# Changing a nanobody against a LysR-family regulator, one variant at a time

Target, a transcriptional regulator of the LysR family from Pseudomonadota: MECRHLRCLLAVAEELHFARAAERLHIEQSPLSRAIKELEADLGEQLFVHTSRSTRLTRAGKLFLEHVPRVSARTPASFVPRIWHGSNVTA

Starting binder, a nanobody, numbered sequentially along the chain: QVQLVESGGGLVQPGRSLRLSCAASGYDVSDGVLAWYRQAPGKQRELVASITILGTTNYADSVKGRFTISRDNGKNTVYLQMNSLKPEDTAVYYCNVDRDNYWGQGTQVTVSS

In silico complex, binder last:
Amino acid sequence: MECRHLRCLLAVAEELHFARAAERLHIEQSPLSRAIKELEADLGEQLFVHTSRSTRLTRAGKLFLEHVPRVSARTPASFVPRIWHGSNVTA
Amino acid sequence: QVQLVESGGGLVQPGRSLRLSCAASGYDVSDGVLAWYRQAPGKQRELVASITILGTTNYADSVKGRFTISRDNGKNTVYLQMNSLKPEDTAVYYCNVDRDNYWGQGTQVTVSS
């Protein structure tokens, strides 16, 4: 599991809202959604449940987060989310 | 099935304190983002305070240092401690869980000038 996937996981868990999590990470929502889907595929478990109005953790998501080391909400200075160009943020 | 019941509002003098409570049923407060919003007459509803499932809090600039959001998972309740109240804090205060999905009916806070 890559550090990028962990940062994406924590941002979505914090916000329970993909657009807000993407803003926190300074990336577009589509790459964030893809990173979460990749993590879920690697684990063989869904970590989040999505509706048009709500994002929540699954039971597996809660259990996985209990075992993930908590990293400061700050991104390390060497990681620059600005390598993303401003692309349209489409839901 | 989700019900949110706010309490603790009232009429108080400037400088006094109130503690708002929001008891939830049909929703586990540990599962989502919890917030307090307020709406004064003729104004848009504004975020006052929020707390995430990871415990991160956020506050409107106008209330920082005076208000504190907290939750008690055992009582399935979210709180807003409001200290040093000012007349501009006069509003209906709404409990909100799961972002925009569930709202209480609101409790009036009036700070007399």
């Amino acid at each position: 599991m890559e550090c990028r996937h962990l940062r994406c996981l924590l941002a979505v868990a914090e916000e329970l809202h993909f657009a807000r999590a993407a803003e926190r990470l300074h990336i577009e929502q589509s790459p964030l959604s893809r990173a979460i889907k990749e993590l879920e595929a690697d684990l063989g478990e869904q970590l989040f449940v999505h509706t048009s109005r709500s994002t929540r953790l699954t039971r597996a998501g809660k259990l996985f987060l209990e075992h993930v080391p908590r990293v400061s909400a700050r991104t390390p200075a060497s990681f620059v989310p600005r390598i993303w160009h401003g692309s349209n943020v489409t839901a | 099935q989700v019900q949110l019941v706010e309490s603790g509002g009232g009429l108080v003098q400037p400088g006094r304190s109130l503690r708002l409570s929001c008891a939830a049923s049909g929703y586990d407060v540990s599962d989502g983002v919890l917030a307090w919003y307020r709406q004064a007459p003729g104004k848009q509803r504004e975020l006052v305070a929020s707390i995430t499932i990871l415990g991160t809090t956020n506050y409107a600039d106008s209330v920082k240092g005076r208000f504190t959001i907290s939750r008690d998972n055992g009582k399935n309740t979210v709180y807003l401690q409001m200290n040093s109240l000012k007349p501009e804090d006069t509003a209906v205060y709404y409990c909100n869980v799961d972002r925009d999905n569930y709202w209480g009916q609101g409790t009036q806070v009036t700070v007399s000038s």

Every structure here is a computer prediction, and each verdict on binding is derived from the predicted interface, so nothing below has been measured.

## p.Leu34Met

The starting design is the current lead. In its CDR1, what happens if Leu34 becomes methionine, another hydrophobic residue of similar size but more flexible?

Prediction: binding is far weaker. Leu34 has no steady contact with the target, and the model finds no dependable placement for the variant. The contacts do not explain so large a loss. The starting design remains the current lead.

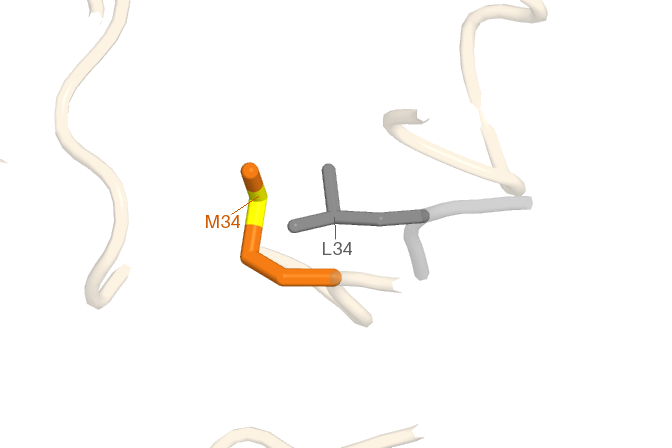
Close-up of p.Leu34Met, old side chain gray and new one orange; no target residue, which would be blue, is close enough to be drawn. Here and below, any dashes link polar atoms that lie close in one sampled model; the text follows the consensus of the predictions, so the two can differ.

## p.Asn101Asp

Asn101 lies in CDR3. What does exchanging its neutral amide for a negatively charged acid of nearly the same size do?

Prediction: the mutation is predicted to weaken binding greatly. In the current lead, the Asn101 side chain hydrogen-bonds to the backbone of target Arg53 and packs against that residue. With Asp101 the predicted complex is no longer reliable. The amide probably suits this spot better than the acid, even with an arginine nearby. The lead is unchanged.

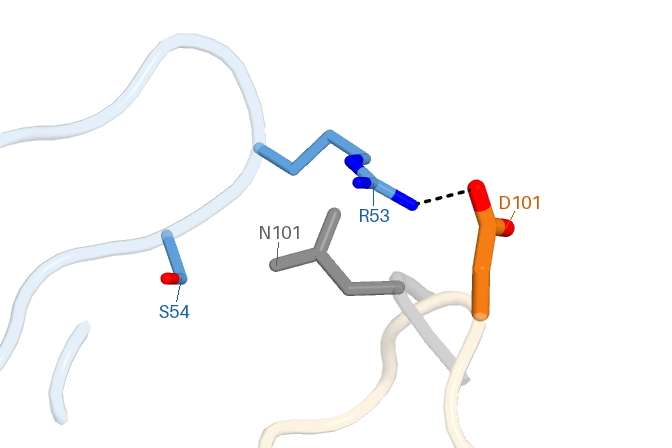
Close-up of p.Asn101Asp with target residues Arg53 and Ser54.

## p.Gly32Val

Gly32, in CDR1, has no side chain beyond a hydrogen. Can the site take a compact, branched hydrophobic one?

Prediction: far weaker binding. Gly32 makes only marginal contact with target Leu16, yet the valine variant has no trustworthy docked position. One plausible reading is that there is little room here for added bulk. Gly32 stays.

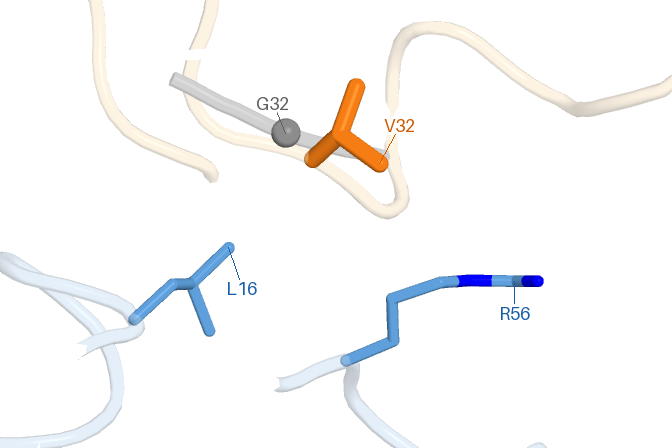
Close-up of p.Gly32Val with target residues Leu16 and Arg56.

## p.Gly32Arg

At the same glycine, how does a long, positively charged side chain fare?

Prediction: binding is again much weaker than in the current lead. The slight contact with target Leu16 gives way to an unsettled arrangement. Arginine and valine differ in charge and length but both add bulk, which fits the idea of a tight site. The starting design is still the lead.

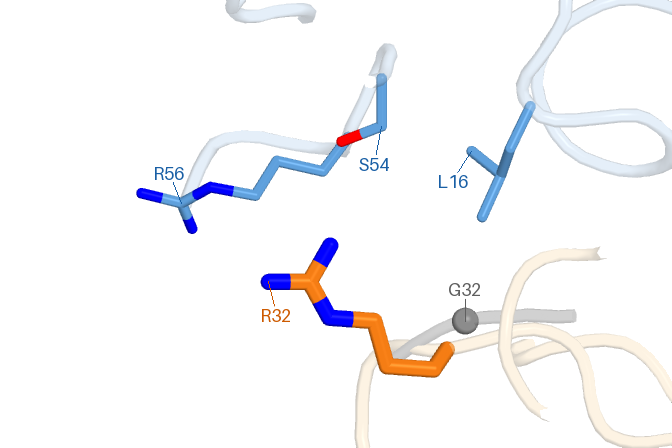
Close-up of p.Gly32Arg with target residues Leu16, Ser54 and Arg56.

## p.Arg99Gln

Arg99 is in CDR3. What if its positive charge is removed, leaving a shorter polar side chain?

Prediction: the variant is predicted to bind far more weakly. Arg99 forms a salt bridge with target Glu15, hydrogen-bonds to that residue's backbone, and packs on Glu15 and Arg20, despite the like charge of Arg20. Gln99 leaves no confidently modelled interface. Glutamine cannot form the salt bridge, a likely part of the loss. Arg99 is kept.

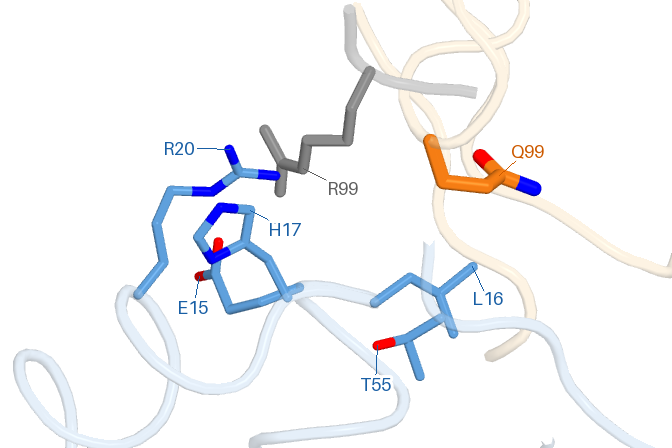
Close-up of p.Arg99Gln with target residues Glu15, Leu16, His17, Arg20 and Thr55.

## p.Val33Trp, p.Ile53Met and p.Asp98Asn

Three mutations now arrive together: a much larger aromatic residue in CDR1, a flexible hydrophobic one in CDR2, and a neutral amide for an acid in CDR3. Does the combination help?

Prediction: no, binding is much weaker. In the current lead, Val33 packs on target Leu16, Ile53 packs on Leu57, and Asp98 hydrogen-bonds to Ser54. None of these contacts can be relied on in the variant, whose placement is uncertain. The mutations are not separated, so the blame cannot be assigned. None is carried forward.

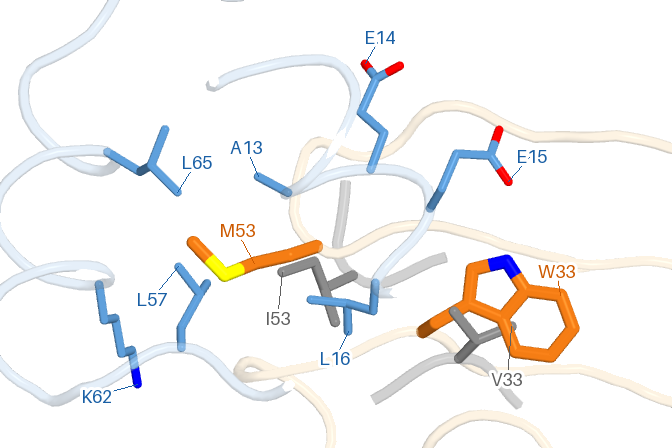
Close-up of p.Val33Trp and p.Ile53Met with target residues Ala13, Glu14, Glu15, Leu16, Leu57, Lys62 and Leu65.

## p.Ile53Val, p.Asp98Glu and p.Arg99Tyr

This variant trims Ile53 by one carbon, lengthens the acid at 98, and replaces Arg99 with an uncharged aromatic residue. How does the set perform?

Prediction: a large loss of binding. The current lead's contacts are Ile53 on target Leu57, Asp98 with Ser54, and Arg99 with Glu15 and Arg20; the variant gives no stable picture to replace them. Losing the positive charge opposite Glu15 may contribute, as tyrosine cannot supply it, but the three effects are not separated. The lead does not change.

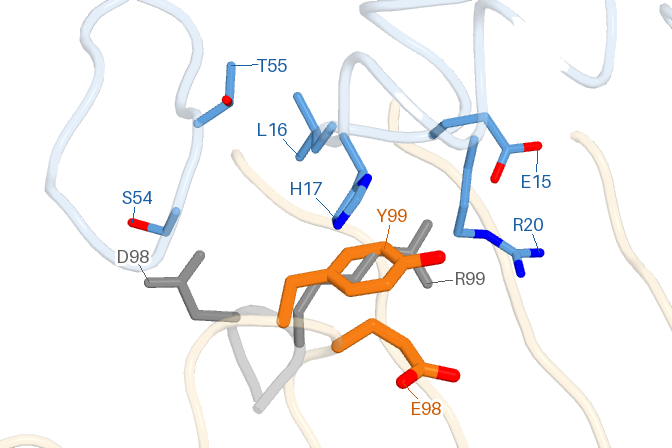
Close-up of p.Asp98Glu and p.Arg99Tyr with target residues Glu15, Leu16, His17, Arg20, Ser54 and Thr55.

## p.Val33Ile

Val33, in CDR1, gains a single carbon and keeps its branched, hydrophobic character. Does that matter?

Prediction: binding is stronger. Val33 packs on target Leu16, whereas Ile33 packs on Glu15. The slightly larger side chain, in this particular branched shape, may cover the neighboring surface better. The starting design with Ile33 becomes the current lead.

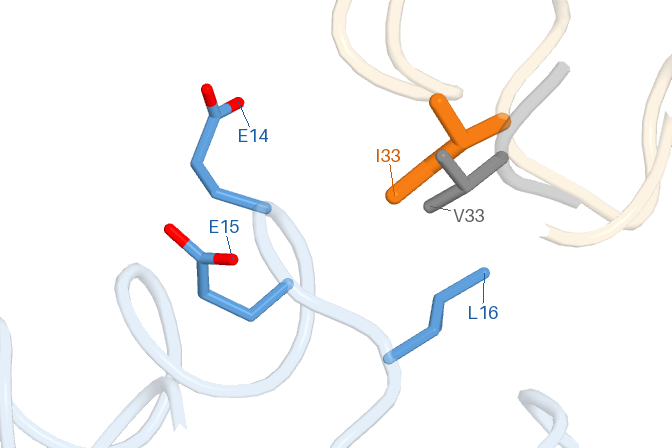
Close-up of p.Val33Ile with target residues Glu14, Glu15 and Leu16.

## p.Tyr27His, p.Arg99Leu and p.Tyr102Asn

With Ile33 in place, one CDR1 tyrosine becomes histidine, while in CDR3 Arg99 becomes leucine and Tyr102 becomes asparagine. What is the combined effect?

Prediction: much weaker binding than the current lead. Tyr27 has no steady target contact and Tyr102 only grazes Arg53 and Arg56. Arg99 does more, with its salt bridge and backbone hydrogen bond to Glu15 and its packing on Arg20. The variant cannot be placed with confidence. Leucine's lack of charge is a plausible factor, though the other two mutations may also matter. All three are dropped.

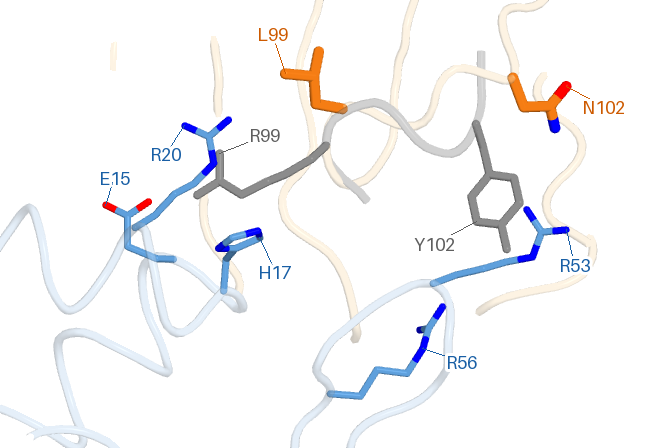
Close-up of p.Arg99Leu and p.Tyr102Asn, laid onto the earlier design's pose, with target residues Glu15, His17, Arg20, Arg53 and Arg56.

## p.Ile53Leu

In CDR2, Ile53 becomes leucine: the same number of carbons, branched at a different place. Is the exchange neutral?

Prediction: not neutral; binding is weaker. Ile53 packs on target Ala13, Leu16 and Leu57, while Leu53 keeps Leu16 and Leu57 but loses Ala13. Side-chain shape, rather than hydrophobicity alone, seems to count here. Ile53 remains in the lead.

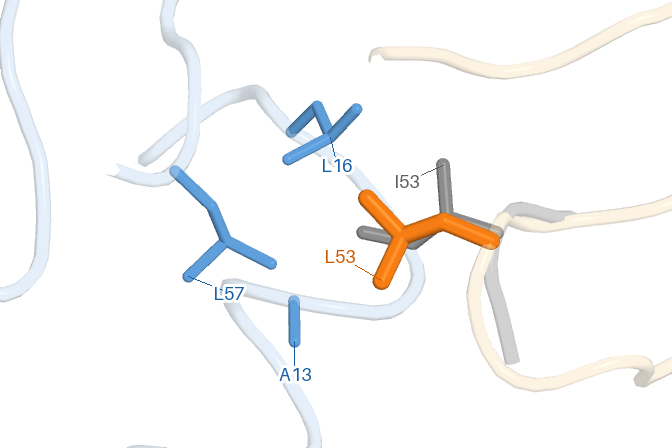
Close-up of p.Ile53Leu with target residues Ala13, Leu16 and Leu57.

## p.Asn101Asp beside Ile33

The CDR3 amide-to-acid mutation returns, now in the lead carrying Ile33. Does the new background change the answer?

Prediction: binding is still weaker, though the drop is less severe than in the starting design. Asn101's hydrogen bond to the backbone of target Arg53 disappears, and Asp101 has no steady contact. Elsewhere, binder Ser30 gains a hydrogen bond to Lys62, which evidently does not compensate. Asn101 is retained.

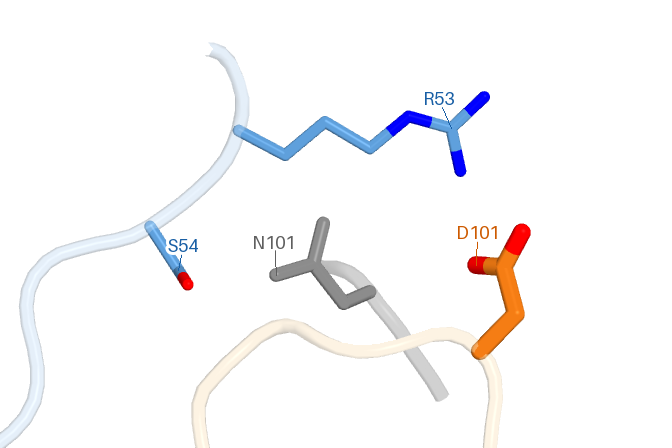
Close-up of p.Asn101Asp with target residues Arg53 and Ser54.

## p.Ile33Leu

Now the CDR1 isoleucine itself is exchanged for leucine, its equal in size. Does it matter where the side chain branches?

Prediction: it appears to, since the variant is predicted to weaken binding. Ile33 packs on target Glu15; Leu33 has only a faint contact with Leu16. Ser30 again gains a hydrogen bond to Lys62 without rescuing the result. The shape of isoleucine probably fits better, and it stays in the current lead.

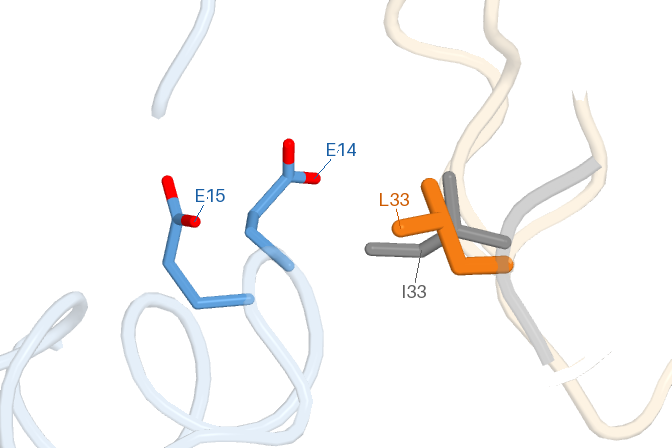
Close-up of p.Ile33Leu with target residues Glu14 and Glu15.

## p.Ile53Ala, p.Leu54Ala and p.Asn101Asp

Two neighboring CDR2 side chains are cut back to alanine while Asn101 becomes aspartate. How much does the interface tolerate?

Prediction: very little, as binding is far weaker. Ile53 packs on target Ala13, Leu16 and Leu57. Leu54 packs on Ala13 and Glu14, and its backbone hydrogen-bonds to Arg70. Asn101 bonds to the backbone of Arg53. No dependable interface survives. Asn101Asp alone costs less in this lead, so lost hydrophobic bulk probably adds to the damage, but the alanines are not told apart. The lead stands.

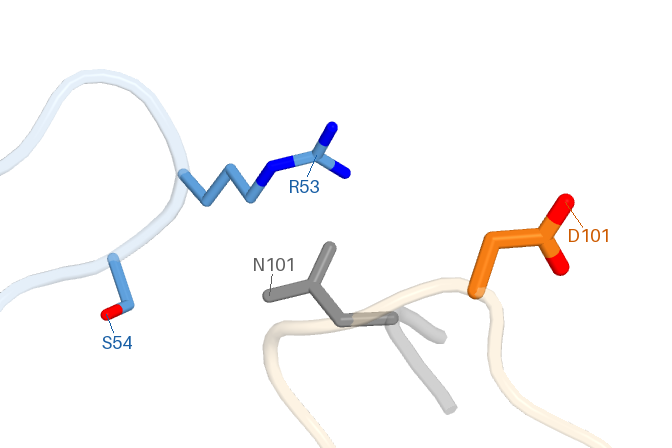
Close-up of p.Asn101Asp, laid onto the earlier design's pose, with target residues Arg53 and Ser54.

## p.Asp31Tyr

Asp31, in CDR1, is small and negatively charged. What if a large, uncharged aromatic residue takes its place?

Prediction: binding is stronger. Asp31 makes a salt bridge with target Lys62; Tyr31 gives that up but packs on Leu57, Arg59 and Lys62. The broader aromatic surface probably more than repays the lost charge pair. The current lead now carries Tyr31 and Ile33.

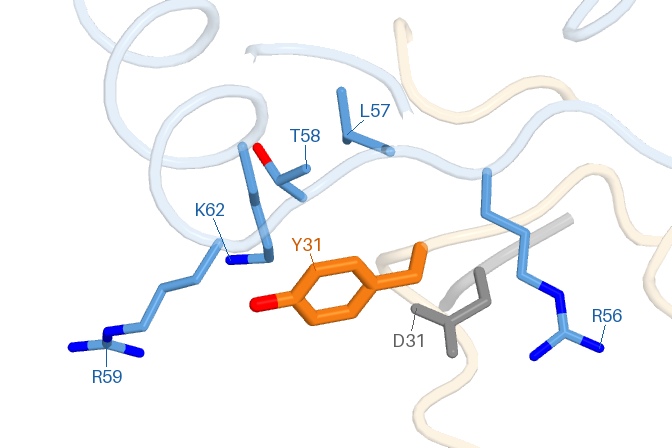
Close-up of p.Asp31Tyr with target residues Arg56, Leu57, Thr58, Arg59 and Lys62.

## p.Ile53Gln

Can the CDR2 position occupied by Ile53 accept a polar side chain of moderate length?

Prediction: the mutation is predicted to weaken binding severely. In this lead Ile53 packs on target Ala13, and the glutamine variant has no convincing bound arrangement. A polar amide is likely a poor match for a hydrophobic contact. Ile53 is kept.

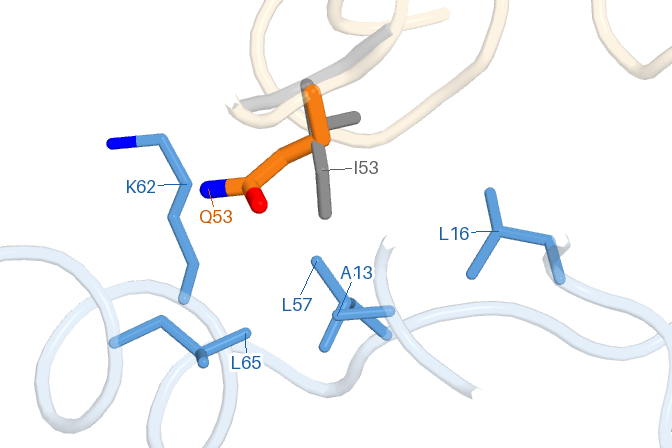
Close-up of p.Ile53Gln with target residues Ala13, Leu16, Leu57, Lys62 and Leu65.

## p.Leu34Met, p.Ile53Val and p.Asp100Glu

Three conservative mutations are combined: methionine in CDR1, a slightly smaller branched residue in CDR2, and an acid one carbon longer in CDR3. What do they do together?

Prediction: stronger binding. Position 34 still has no steady contact. Ile53 packs on target Ala13, while Val53 packs on Leu57. Asp100 lacks a steady contact, but Glu100 hydrogen-bonds to Ser54 and forms a salt bridge with Arg56, also packing on it. Asp98 loses its own salt bridge with Arg56. The longer acid may reach better, but the gain belongs to the set, as no mutation is isolated. All three join the current lead.

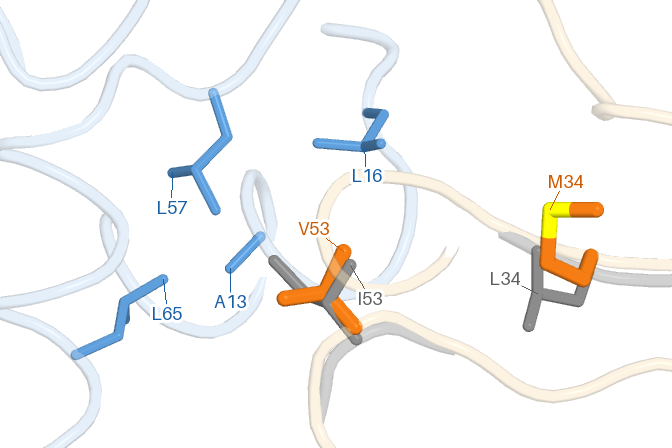
Close-up of p.Leu34Met and p.Ile53Val with target residues Ala13, Leu16, Leu57 and Leu65.

## The best design

The overall best is this last lead, with Tyr31, Ile33, Met34, Val53 and Glu100. Its predicted binding is far stronger than the starting design's, although confidence in the modelled interface is only moderate.

Final binder: QVQLVESGGGLVQPGRSLRLSCAASGYDVSYGIMAWYRQAPGKQRELVASITVLGTTNYADSVKGRFTISRDNGKNTVYLQMNSLKPEDTAVYYCNVDRENYWGQGTQVTVSS

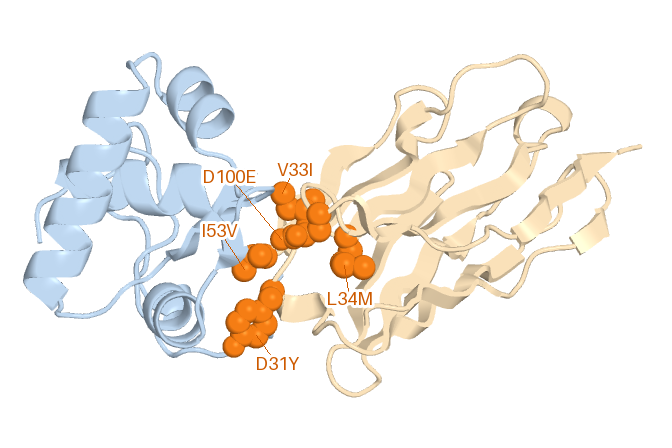
The whole final complex, target pale blue and binder pale orange, with side chains that differ from the start shown as orange spheres.

## What this target wants from a binder

The predictions favor a broad aromatic residue at 31, over target Leu57, Arg59 and Lys62, and isoleucine at 33, beside Glu15 and Leu16. Valine and leucine at 33 both do less well. Gly32 is best left alone, since both side chains tried there are predicted to be very costly.

Position 53 calls for a hydrophobic side chain branched close to the backbone. Isoleucine outperforms leucine and glutamine in single tests; valine appears in one failed set and one successful set, so its own effect is open. Leu54 packs on Ala13, Glu14 and Arg70, but its value is tested only alongside other changes. Thr52 and Thr56 hydrogen-bond to Glu14 and are never varied.

In CDR3, a positive charge at 99 suits Glu15: losing it alone is predicted to be very harmful, and both sets that lack it also fail. Asn101 is preferred to aspartate in both single tests. Glutamate at 100 looks promising opposite Arg56, with its share of the gain unproven. Methionine at 34 fails alone in the starting design yet belongs to the best set, a warning that a mutation's predicted effect can depend on its background.